# Changes to a nanobody modelled against FlgN

The target is the flagella synthesis protein FlgN from Desulfuromonadia.

Target sequence: MDILLEKSLDQYRQIIEHAGQLEQLLSNGDPEQLRQYTMRLNQLQEEAGLHDQQLLAEIARDSARWQAHPLFQQRMQLLEQIMEMNNLLLPRIHGMMAVTGAELAQLKEGRTALSGYHPNAGRPKKSIRGVG

Starting nanobody, numbered sequentially along the chain: QVQLVESGGGLAKPGGSLRLSCVATGTIDKIYAMGWYRQAPGKDRELVAEIANDGNTTYADSVKGRFTISRDDAKNAVYLQMSDLKSEDTAVYYCNILAQERSGGVYFGFDYWGQGTRVTVSS

Folding the sequences together gives this model.
């Protein structure tokens, strides 16, 4: 059990650290870096969600014991931060990516002839909301 | 956001009965366990009863034969039927649910606690 809980904690710390870096990109970052960091954030969260399914199944076998465990309580504190970050950060990311896409389309349609300037290949194929 | 709404606490006489209810609101994907804990003044919180998603139940020794836990999956609800109440049952009772909640398109595992409902058993 401790190994499963420590892995969950490590995954949550990575999500929080990566989201902090992504938040800085929203202020002054390159749109391509924003797309790359958003894709990585989604991947990190998907991996943590899969691990959570295994963890909760094991915890449910002796729920009272493991819910009182210090590592579980630390995990819950980190998870609350992740939930708040997803509520506050993701709408800003979606808004920034939508604005950037509209600006590039306007430039492509009539304001410049630089056809190689803004390749659509940097756009994430997956939505920022994750698995779909 | 998931919230637990507890009800059914109050004052009872020894030998009496109470029924506690807890309903989860919000977006829950999968519930792994539901239960009731209690905390008497000056004591640690203790498990009273728990029901897992496979239907297995666990009771504290002090309440076996007197309390019955049940669940209604359609309502995301858990109930505690308390019978033959004793003064030692006086405590704040907390609903607890171990479940997944969706955030950012991903399901994360969470334990949820109610605010507590007071049960007082006195003559």
């Amino acid at each position: 059990m401790d190994i499963l809980l420590e892995k969950s904690l490590d995954q949550y710390r990575q999500i929080i650290e990566h989201a902090g870096q992504l938040e800085q990109l929203l202020s002054n970052g390159d749109p391509e870096q924003l797309r790359q960091y958003t894709m990585r954030l989604n991947q990190l969260q998907e991996e943590a969600g899969l691990h959570d399914q295994q963890l909760l199944a094991e915890i449910a076998r002796d729920s009272a014991r493991w819910q009182a465990h210090p590592l579980f309580q630390q995990r819950m504190q980190l998870l609350e931060q992740i939930m708040e970050m997803n509520n506050l950060l993701l709408p800003r990311i979606h808004g920034m990516m939508a604005v950037t896409g509209a600006e590039l389309a306007q430039l492509k349609e009539g304001r410049t002839a630089l056809s190689g300037y803004h390749p659509n290949a940097g756009r994430p194929k997956k939505s920022i909301r994750g698995v779909g | 956001q998931v919230q637990l709404v507890e009800s059914g606490g109050g004052l009872a006489k020894p030998g009496g009965s109470l029924r506690l209810s807890c309903v989860a609101t919000g977006t829950i994907d999968k519930i792994y366990a539901m239960g009731w804990y209690r905390q008497a003044p000056g004591k640690d919180r203790e498990l009273v009863a728990e029901i897992a998603n496979d239907g297995n139940t666990t009771y504290a020794d002090s309440v076996k034969g007197r309390f019955t836990i049940s669940r209604d999956d359609a309502k995301n609800a858990v109930y505690l039927q308390m019978s033959d109440l004793k003064s030692e049952d006086t405590a704040v009772y907390y609903c607890n649910i171990l479940a997944q909640e969706r955030s950012g398109g991903v399901y994360f595992g969470f334990d949820y606690w109610g605010q507590g409902t007071r049960v007082t058993v006195s003559s």

All structures and binding changes here were computed from modelled interfaces, not measured.

## Candidate 1

Three CDR3 changes came together: serine 103 to tyrosine, valine 106 to glutamate and glycine 109 to phenylalanine. Ser103 had touched target Met83 and hydrogen-bonded to Asn86, Val106 had rested against Gln45 and Glu46, and the Gly109 backbone had hydrogen-bonded to Asp52 and Arg75.

Predicted affinity was much lower, and the starting design remained the running best. No reliable pose emerged. Crowding at 109 or repulsion from target Glu46 may have contributed.

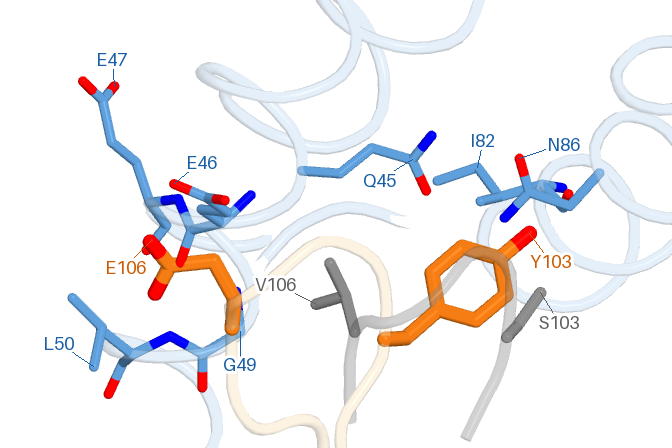
Serine 103 to tyrosine and valine 106 to glutamate, overlaid on the earlier pose near target Gln45, Glu46 and Asn86, with old side chains gray, new ones orange and target residues blue. The close-ups each come from a single predicted structure, whose polar contacts are dashed; some don't hold up in repeat predictions, and the text doesn't count them.

## Candidate 2

The CDR3 changes were glutamine 100 to glutamate, glycine 104 to leucine and phenylalanine 108 to leucine. Gln100 had grazed target Gly49, Gln53 and Leu56, and Gly104 had grazed Asn86 and Leu90. Phe108 had nestled against Tyr12, Gln45, Leu79 and Ile82.

This was a poorer predicted binder, with an uncertain pose. Leucine may have filled the ring's largely hydrophobic site less well, though that change was not isolated.

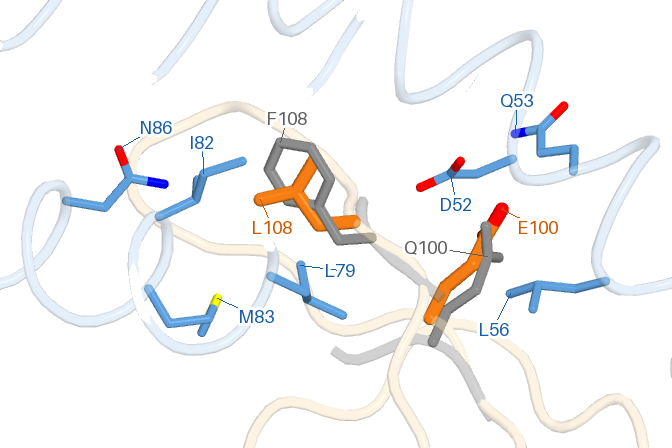
Phenylalanine 108 to leucine and glutamine 100 to glutamate, with target Gln53, Leu56, Leu79 and Ile82.

## Candidate 3

Tyrosine 32 to phenylalanine in CDR1 accompanied aspartate 111 to tyrosine in CDR3. Tyr32 had lain against target Leu56 and Ala57, and Asp111 against Phe72 and Met76.

Predicted affinity was about the same, so neither change was kept. Phe32 held the same contacts, suggesting they did not need the hydroxyl. Tyr111 hydrogen-bonded to target Ser63 and touched Gln67 and Phe72, but its Met76 contact went, as did Phe108's with Gln45. Gains and losses may have cancelled.

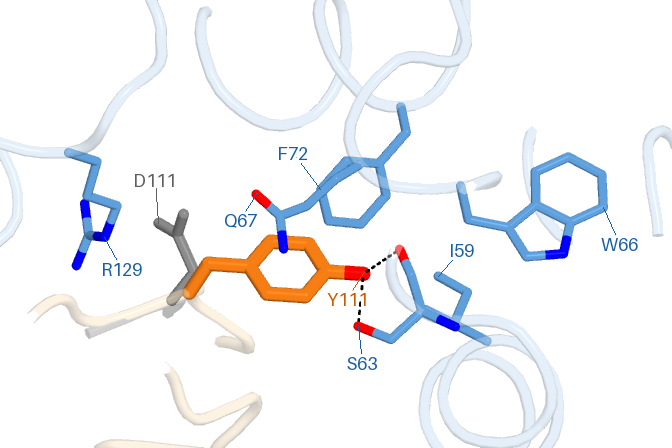
Aspartate 111 to tyrosine, the old binder overlaid on the new pose, with target Ser63, Gln67 and Phe72.

## Candidate 4

Asparagine 96 to alanine was paired with glycine 109 to asparagine, both in CDR3. Asn96 had hydrogen-bonded to target Gln67, and the Gly109 backbone to Asp52 and Arg75.

The pair was predicted to weaken binding greatly, and the nanobody could not be placed with confidence. Alanine cannot supply the side-chain hydrogen bond, while asparagine adds bulk at 109; either could have mattered.

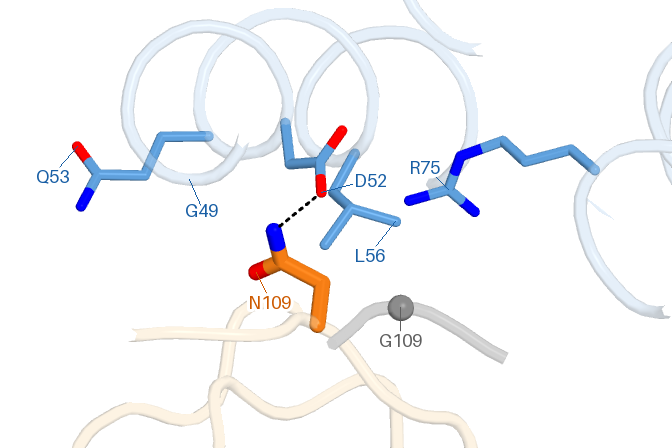
Glycine 109 to asparagine, with target Asp52, Leu56 and Arg75.

## Candidate 5

Glycine 109 to tyrosine was tried alone, where the binder's backbone had met target Asp52 and Arg75.

The change was expected to hurt badly and left no dependable pose. A backbone lying close enough to make those hydrogen bonds probably had no room for a ring.

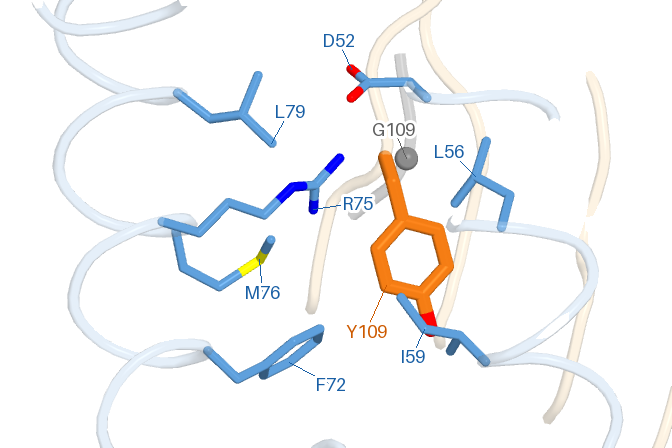
Glycine 109 to tyrosine, with target Asp52, Leu56, Arg75 and Leu79.

## Candidate 6

Glycine 109 to serine put a small polar side chain beside the same backbone bonds to target Asp52 and Arg75.

Predicted affinity was lower, though the drop was smaller than with tyrosine. The pose was again unresolved. Even serine may have crowded the site, or the loop may have needed backbone angles that glycine adopts most easily.

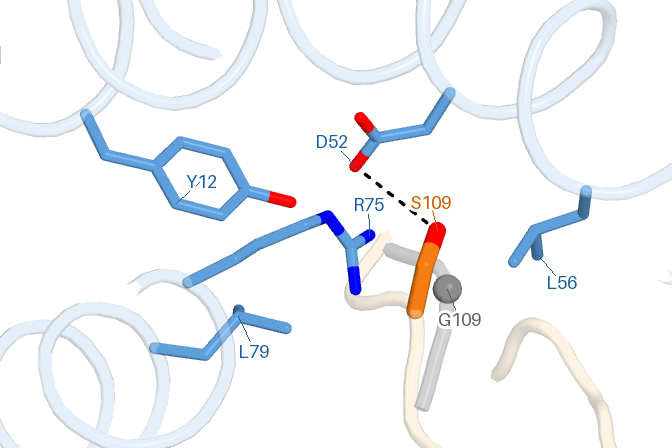
Glycine 109 to serine, with target Asp52, Leu56 and Arg75.

## Candidate 7

Tyrosine 32 to arginine in CDR1 joined glutamate 101 to serine and glycine 104 to histidine in CDR3. Tyr32 had contacted target Leu56 and Ala57, Glu101 had contacted Met83, and Gly104 had only brushed Asn86 and Leu90.

Together they were predicted to destabilize the complex severely. Replacing a ring with a charge beside hydrophobic target residues was one plausible cost, but without a trustworthy pose the cause stayed open.

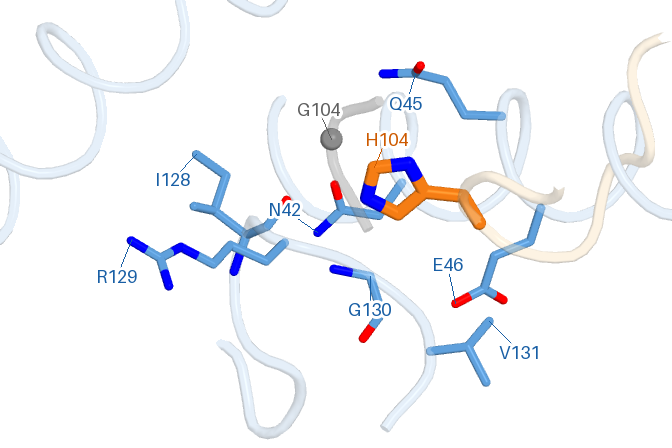
Glycine 104 to histidine, overlaid on the earlier pose, with target Asn42, Gln45, Glu46 and Arg129.

## Candidate 8

Leucine 98 to threonine came with tyrosine 107 to valine, both in CDR3. Leu98 had sat against target Leu56, Ile59 and Ala60, whereas Tyr107 had just reached Gly49.

The result was a far poorer predicted binder with no settled pose. Shorter, more polar threonine probably suited that hydrophobic patch less well, although valine may have shared the blame.

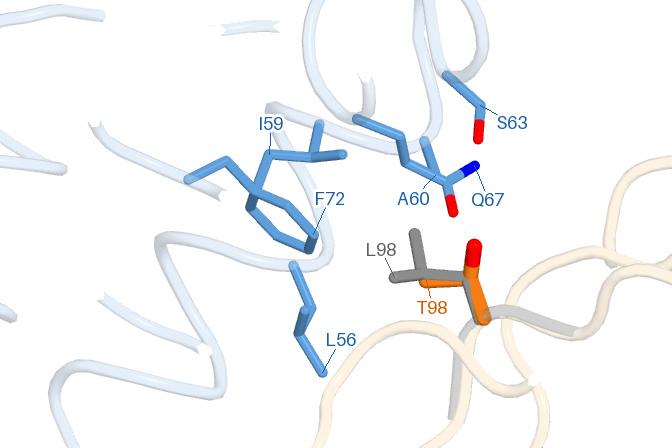
Leucine 98 to threonine, overlaid on the earlier pose, with target Leu56, Ile59 and Ala60.

## Candidate 9

Glycine 109 to arginine introduced a long, positive side chain where the backbone had bonded to target Asp52 and Arg75.

Predicted affinity fell sharply, and no convincing pose was found. Any attraction to Asp52 was presumably outweighed by crowding, and perhaps by repulsion from Arg75.

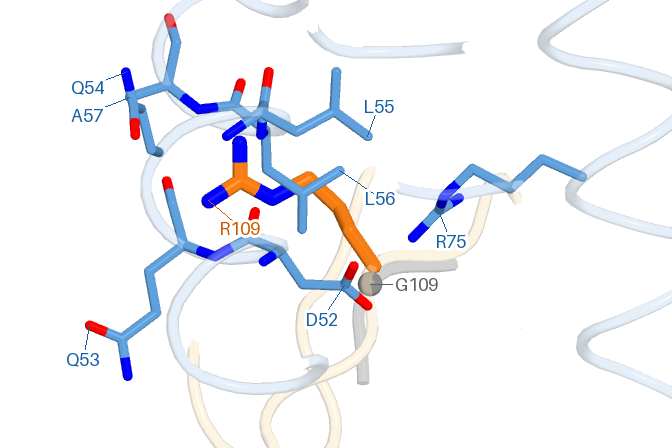
Glycine 109 to arginine, overlaid on the earlier pose, with target Asp52, Leu56 and Arg75.

## Candidate 10

Valine 106 to tyrosine and tyrosine 107 to glutamine altered adjacent CDR3 positions. Val106 had touched target Gln45 and Glu46, and Tyr107 had skimmed Gly49.

The pair was predicted to strengthen binding, and both entered the running best. Tyr106 retained valine's contacts and reached target Asn42, hydrogen-bonding to it. Gln107 only brushed Gly49, Asp52 and Gln53, while binder Gln100 gained a hydrogen bond to the Gly49 backbone. Tyrosine's reach and hydroxyl plausibly suited this polar stretch of helix, but the credit could not be divided.

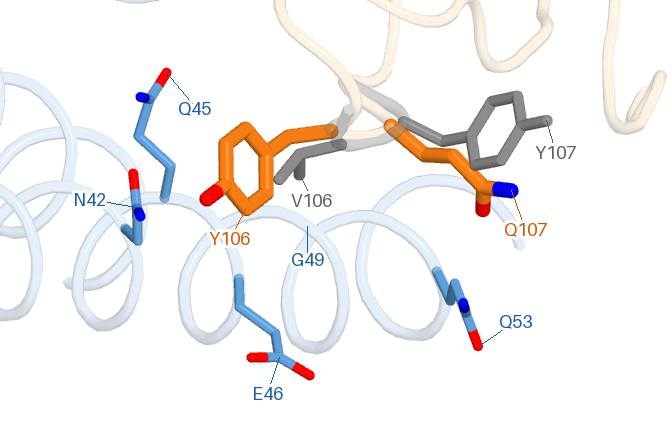
Valine 106 to tyrosine and tyrosine 107 to glutamine, with target Asn42, Gln45, Glu46 and Gly49.

## Candidate 11

Phenylalanine 108 to threonine was the only change, replacing the ring that had contacted target Tyr12, Gln45, Leu79 and Ile82.

It was expected to hurt considerably, and the pose became unreliable. A small polar residue probably left this site underfilled, consistent with the earlier candidate carrying leucine here.

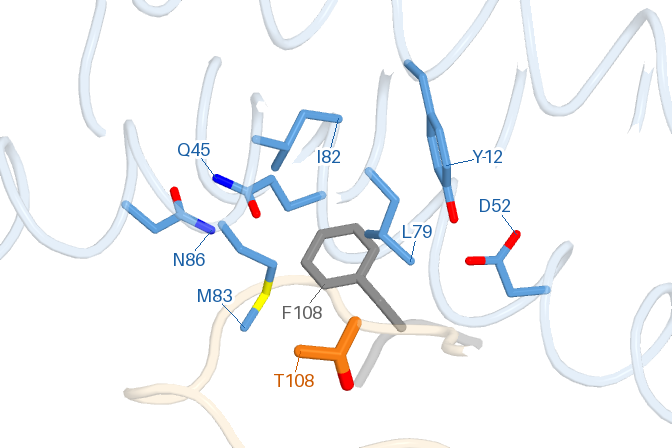
Phenylalanine 108 to threonine, with target Tyr12, Gln45, Leu79 and Ile82.

## Candidate 12

Glycine 104 to tryptophan was made alone, at a CDR3 position in slight contact with target Asn86 and Leu90.

Predicted affinity was much higher, and this became the running best. Trp104 spread across target Asn86, Asn87, Leu90, Pro91 and His94 and hydrogen-bonded to Asn87. The broad indole, with its NH donor, apparently suited a mixed polar and hydrophobic surface that glycine had left uncovered. Leucine and histidine had appeared here only alongside other changes, so their own effects were unknown.

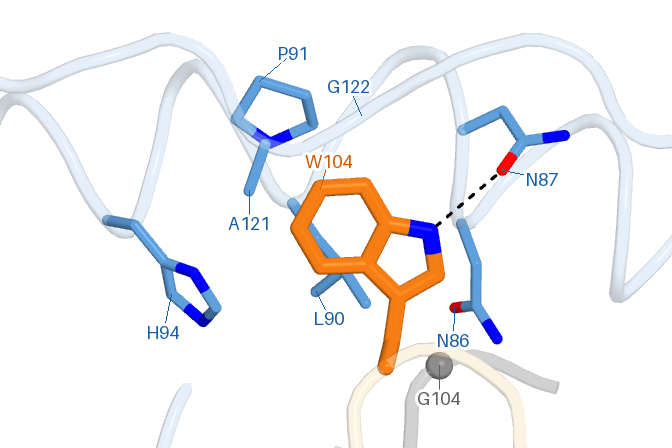
Glycine 104 to tryptophan, with target Asn86, Asn87, Leu90, Pro91 and His94.

## Candidate 13

Tryptophan 104 to arginine was combined with phenylalanine 108 to tyrosine. Trp104 had covered the target from Asn86 to His94, and Phe108 had met Tyr12, Gln45, Leu79 and Ile82.

The combination was predicted to weaken binding and was dropped. Arg104 hydrogen-bonded to Asn87 and the Asn86 backbone but missed His94. Tyr108 kept the ring's contacts, adding Met83 and a hydrogen bond to Gln45. Losing the indole's flat surface was the likelier cost, despite the added hydrogen bonds.

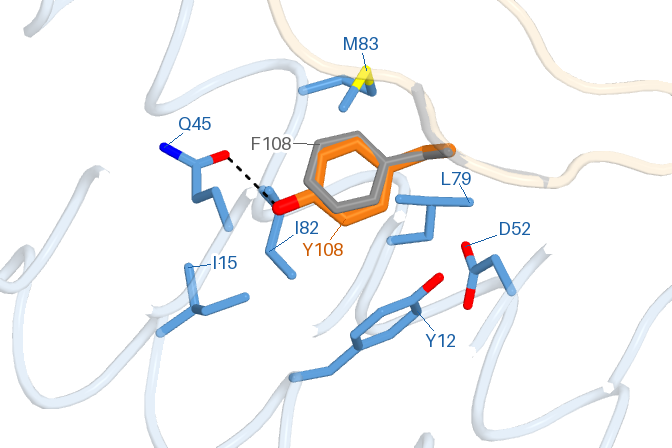
Phenylalanine 108 to tyrosine, with target Tyr12, Gln45, Leu79, Ile82 and Met83.

## Candidate 14

Glutamate 101 to tyrosine altered a CDR3 residue that, in the running best, only grazed target Ser127 and Arg129.

This made a much poorer predicted binder. Tyr101 touched target Met83, while Trp104 lost its packing against Asn87. The ring may have disturbed the loop, or the negative charge may have been useful near Arg129, but the contacts did not explain so large a drop.

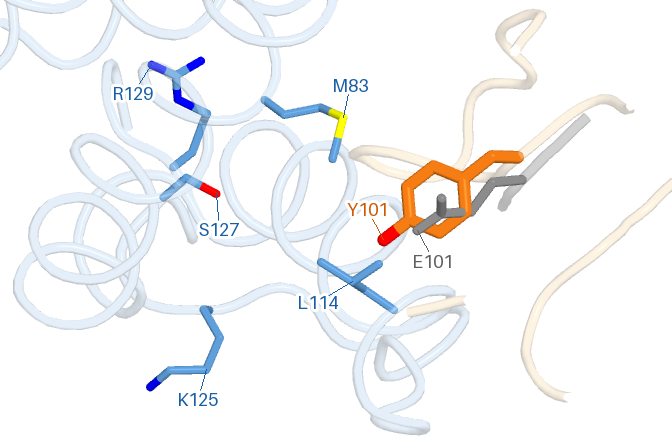
Glutamate 101 to tyrosine, with target Met83, Ser127 and Arg129.

## Candidate 15

Glutamate 50 to threonine in CDR2 accompanied phenylalanine 108 to tyrosine and tyrosine 112 to glutamate in CDR3. Glu50 had hydrogen-bonded to target Ser63, Phe108 had contacted Tyr12, Gln45, Leu79 and Ile82, and Tyr112 had leaned on Arg129.

The set was predicted to stabilize the complex, and all three were carried forward. Tyr108 again added target Met83 and a hydrogen bond to Gln45. Thr50 merely brushed Ser63, and Glu112 made no lasting contact. Binder Leu98 gained Gln67 and Phe72, while Phe110 lost Leu79 and Met83. The hydroxyl at 108 may have helped, but it was never tested alone.

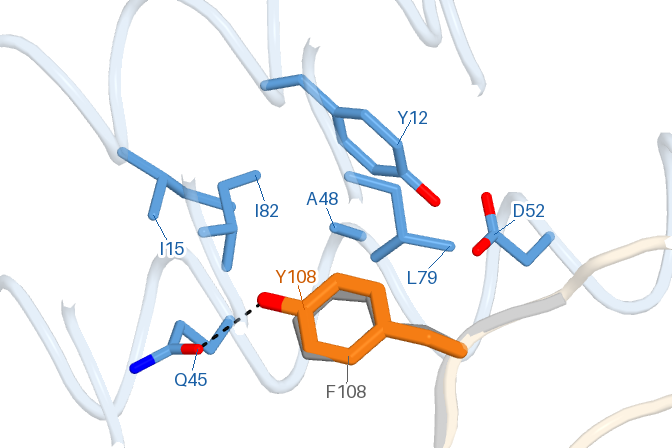
Phenylalanine 108 to tyrosine, with target Tyr12, Gln45, Leu79 and Ile82.

## Candidate 16

The CDR3 changes were asparagine 96 to histidine, leucine 98 to isoleucine and glycine 109 to alanine. Asn96 had hydrogen-bonded to target Gln67, and the Gly109 backbone to Asp52 and Arg75. Leu98 had contacted Leu56, Ile59, Ala60, Gln67 and Phe72.

Predicted affinity was lower, so the running best stood. His96 touched Gln67 without the hydrogen bond, and Ile98 reached only Ile59 and Ser63. Ala109 preserved the backbone bonds and touched Asp52 and Leu56. Binder Tyr37, Gln100 and Glu101 gained contacts, but CDR1 lost target Ala57 and Ala60, and Gln100 lost its bond to Gly49. The pattern suggested a shifted fit, attributable to no single change.

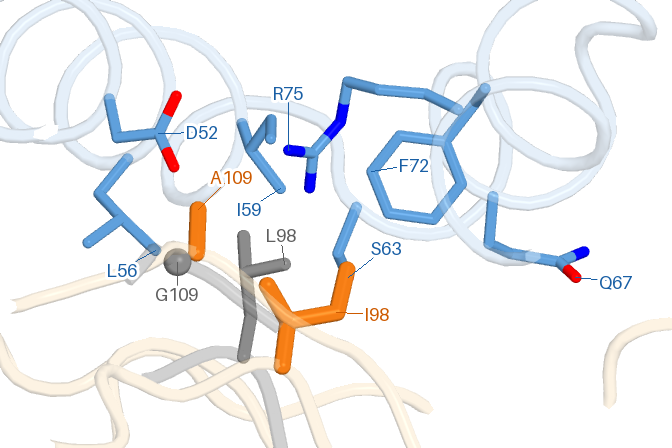
Glycine 109 to alanine and leucine 98 to isoleucine, with target Asp52, Leu56, Ile59 and Arg75.

## What the predictions favored

Candidate 15 was the best overall, a far better predicted binder than the start, with a confidently modelled interface. It carried Thr50, Trp104, Tyr106, Gln107, Tyr108 and Glu112.

Final sequence: QVQLVESGGGLAKPGGSLRLSCVATGTIDKIYAMGWYRQAPGKDRELVATIANDGNTTYADSVKGRFTISRDDAKNAVYLQMSDLKSEDTAVYYCNILAQERSWGYQYGFDEWGQGTRVTVSS

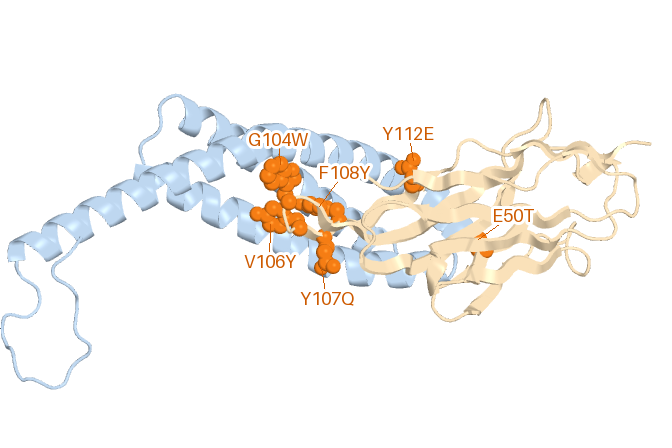
The whole final complex, with the target pale blue, the binder pale orange and side chains differing from the start as orange spheres.

CDR3 carried most of the interface with the target's helices. The predictions favored tryptophan at 104 over target Asn86 to His94, the only gain isolated to one change. They also favored an aromatic ring at 108 against Tyr12, Leu79 and Ile82 and, less certainly, tyrosine at 106 reaching Asn42.

The best design retained leucine at 98 on the hydrophobic patch around target Leu56 and Ile59, Asn96 bonding to Gln67, and Gly109 with its backbone against Asp52 and Arg75. Binder Tyr32 on target Leu56 and Ala57, and framework Tyr37 and Leu47 on Ala64, lent support.

The predictions argued against side chains at 109, especially large ones, a small polar residue at 108 and tyrosine at 101. Replacing Asn96 or Leu98 also looked unfavorable, though only in combinations. Overall, they favored aromatic bulk where the target had surface to cover, and glycine where the loop ran closest.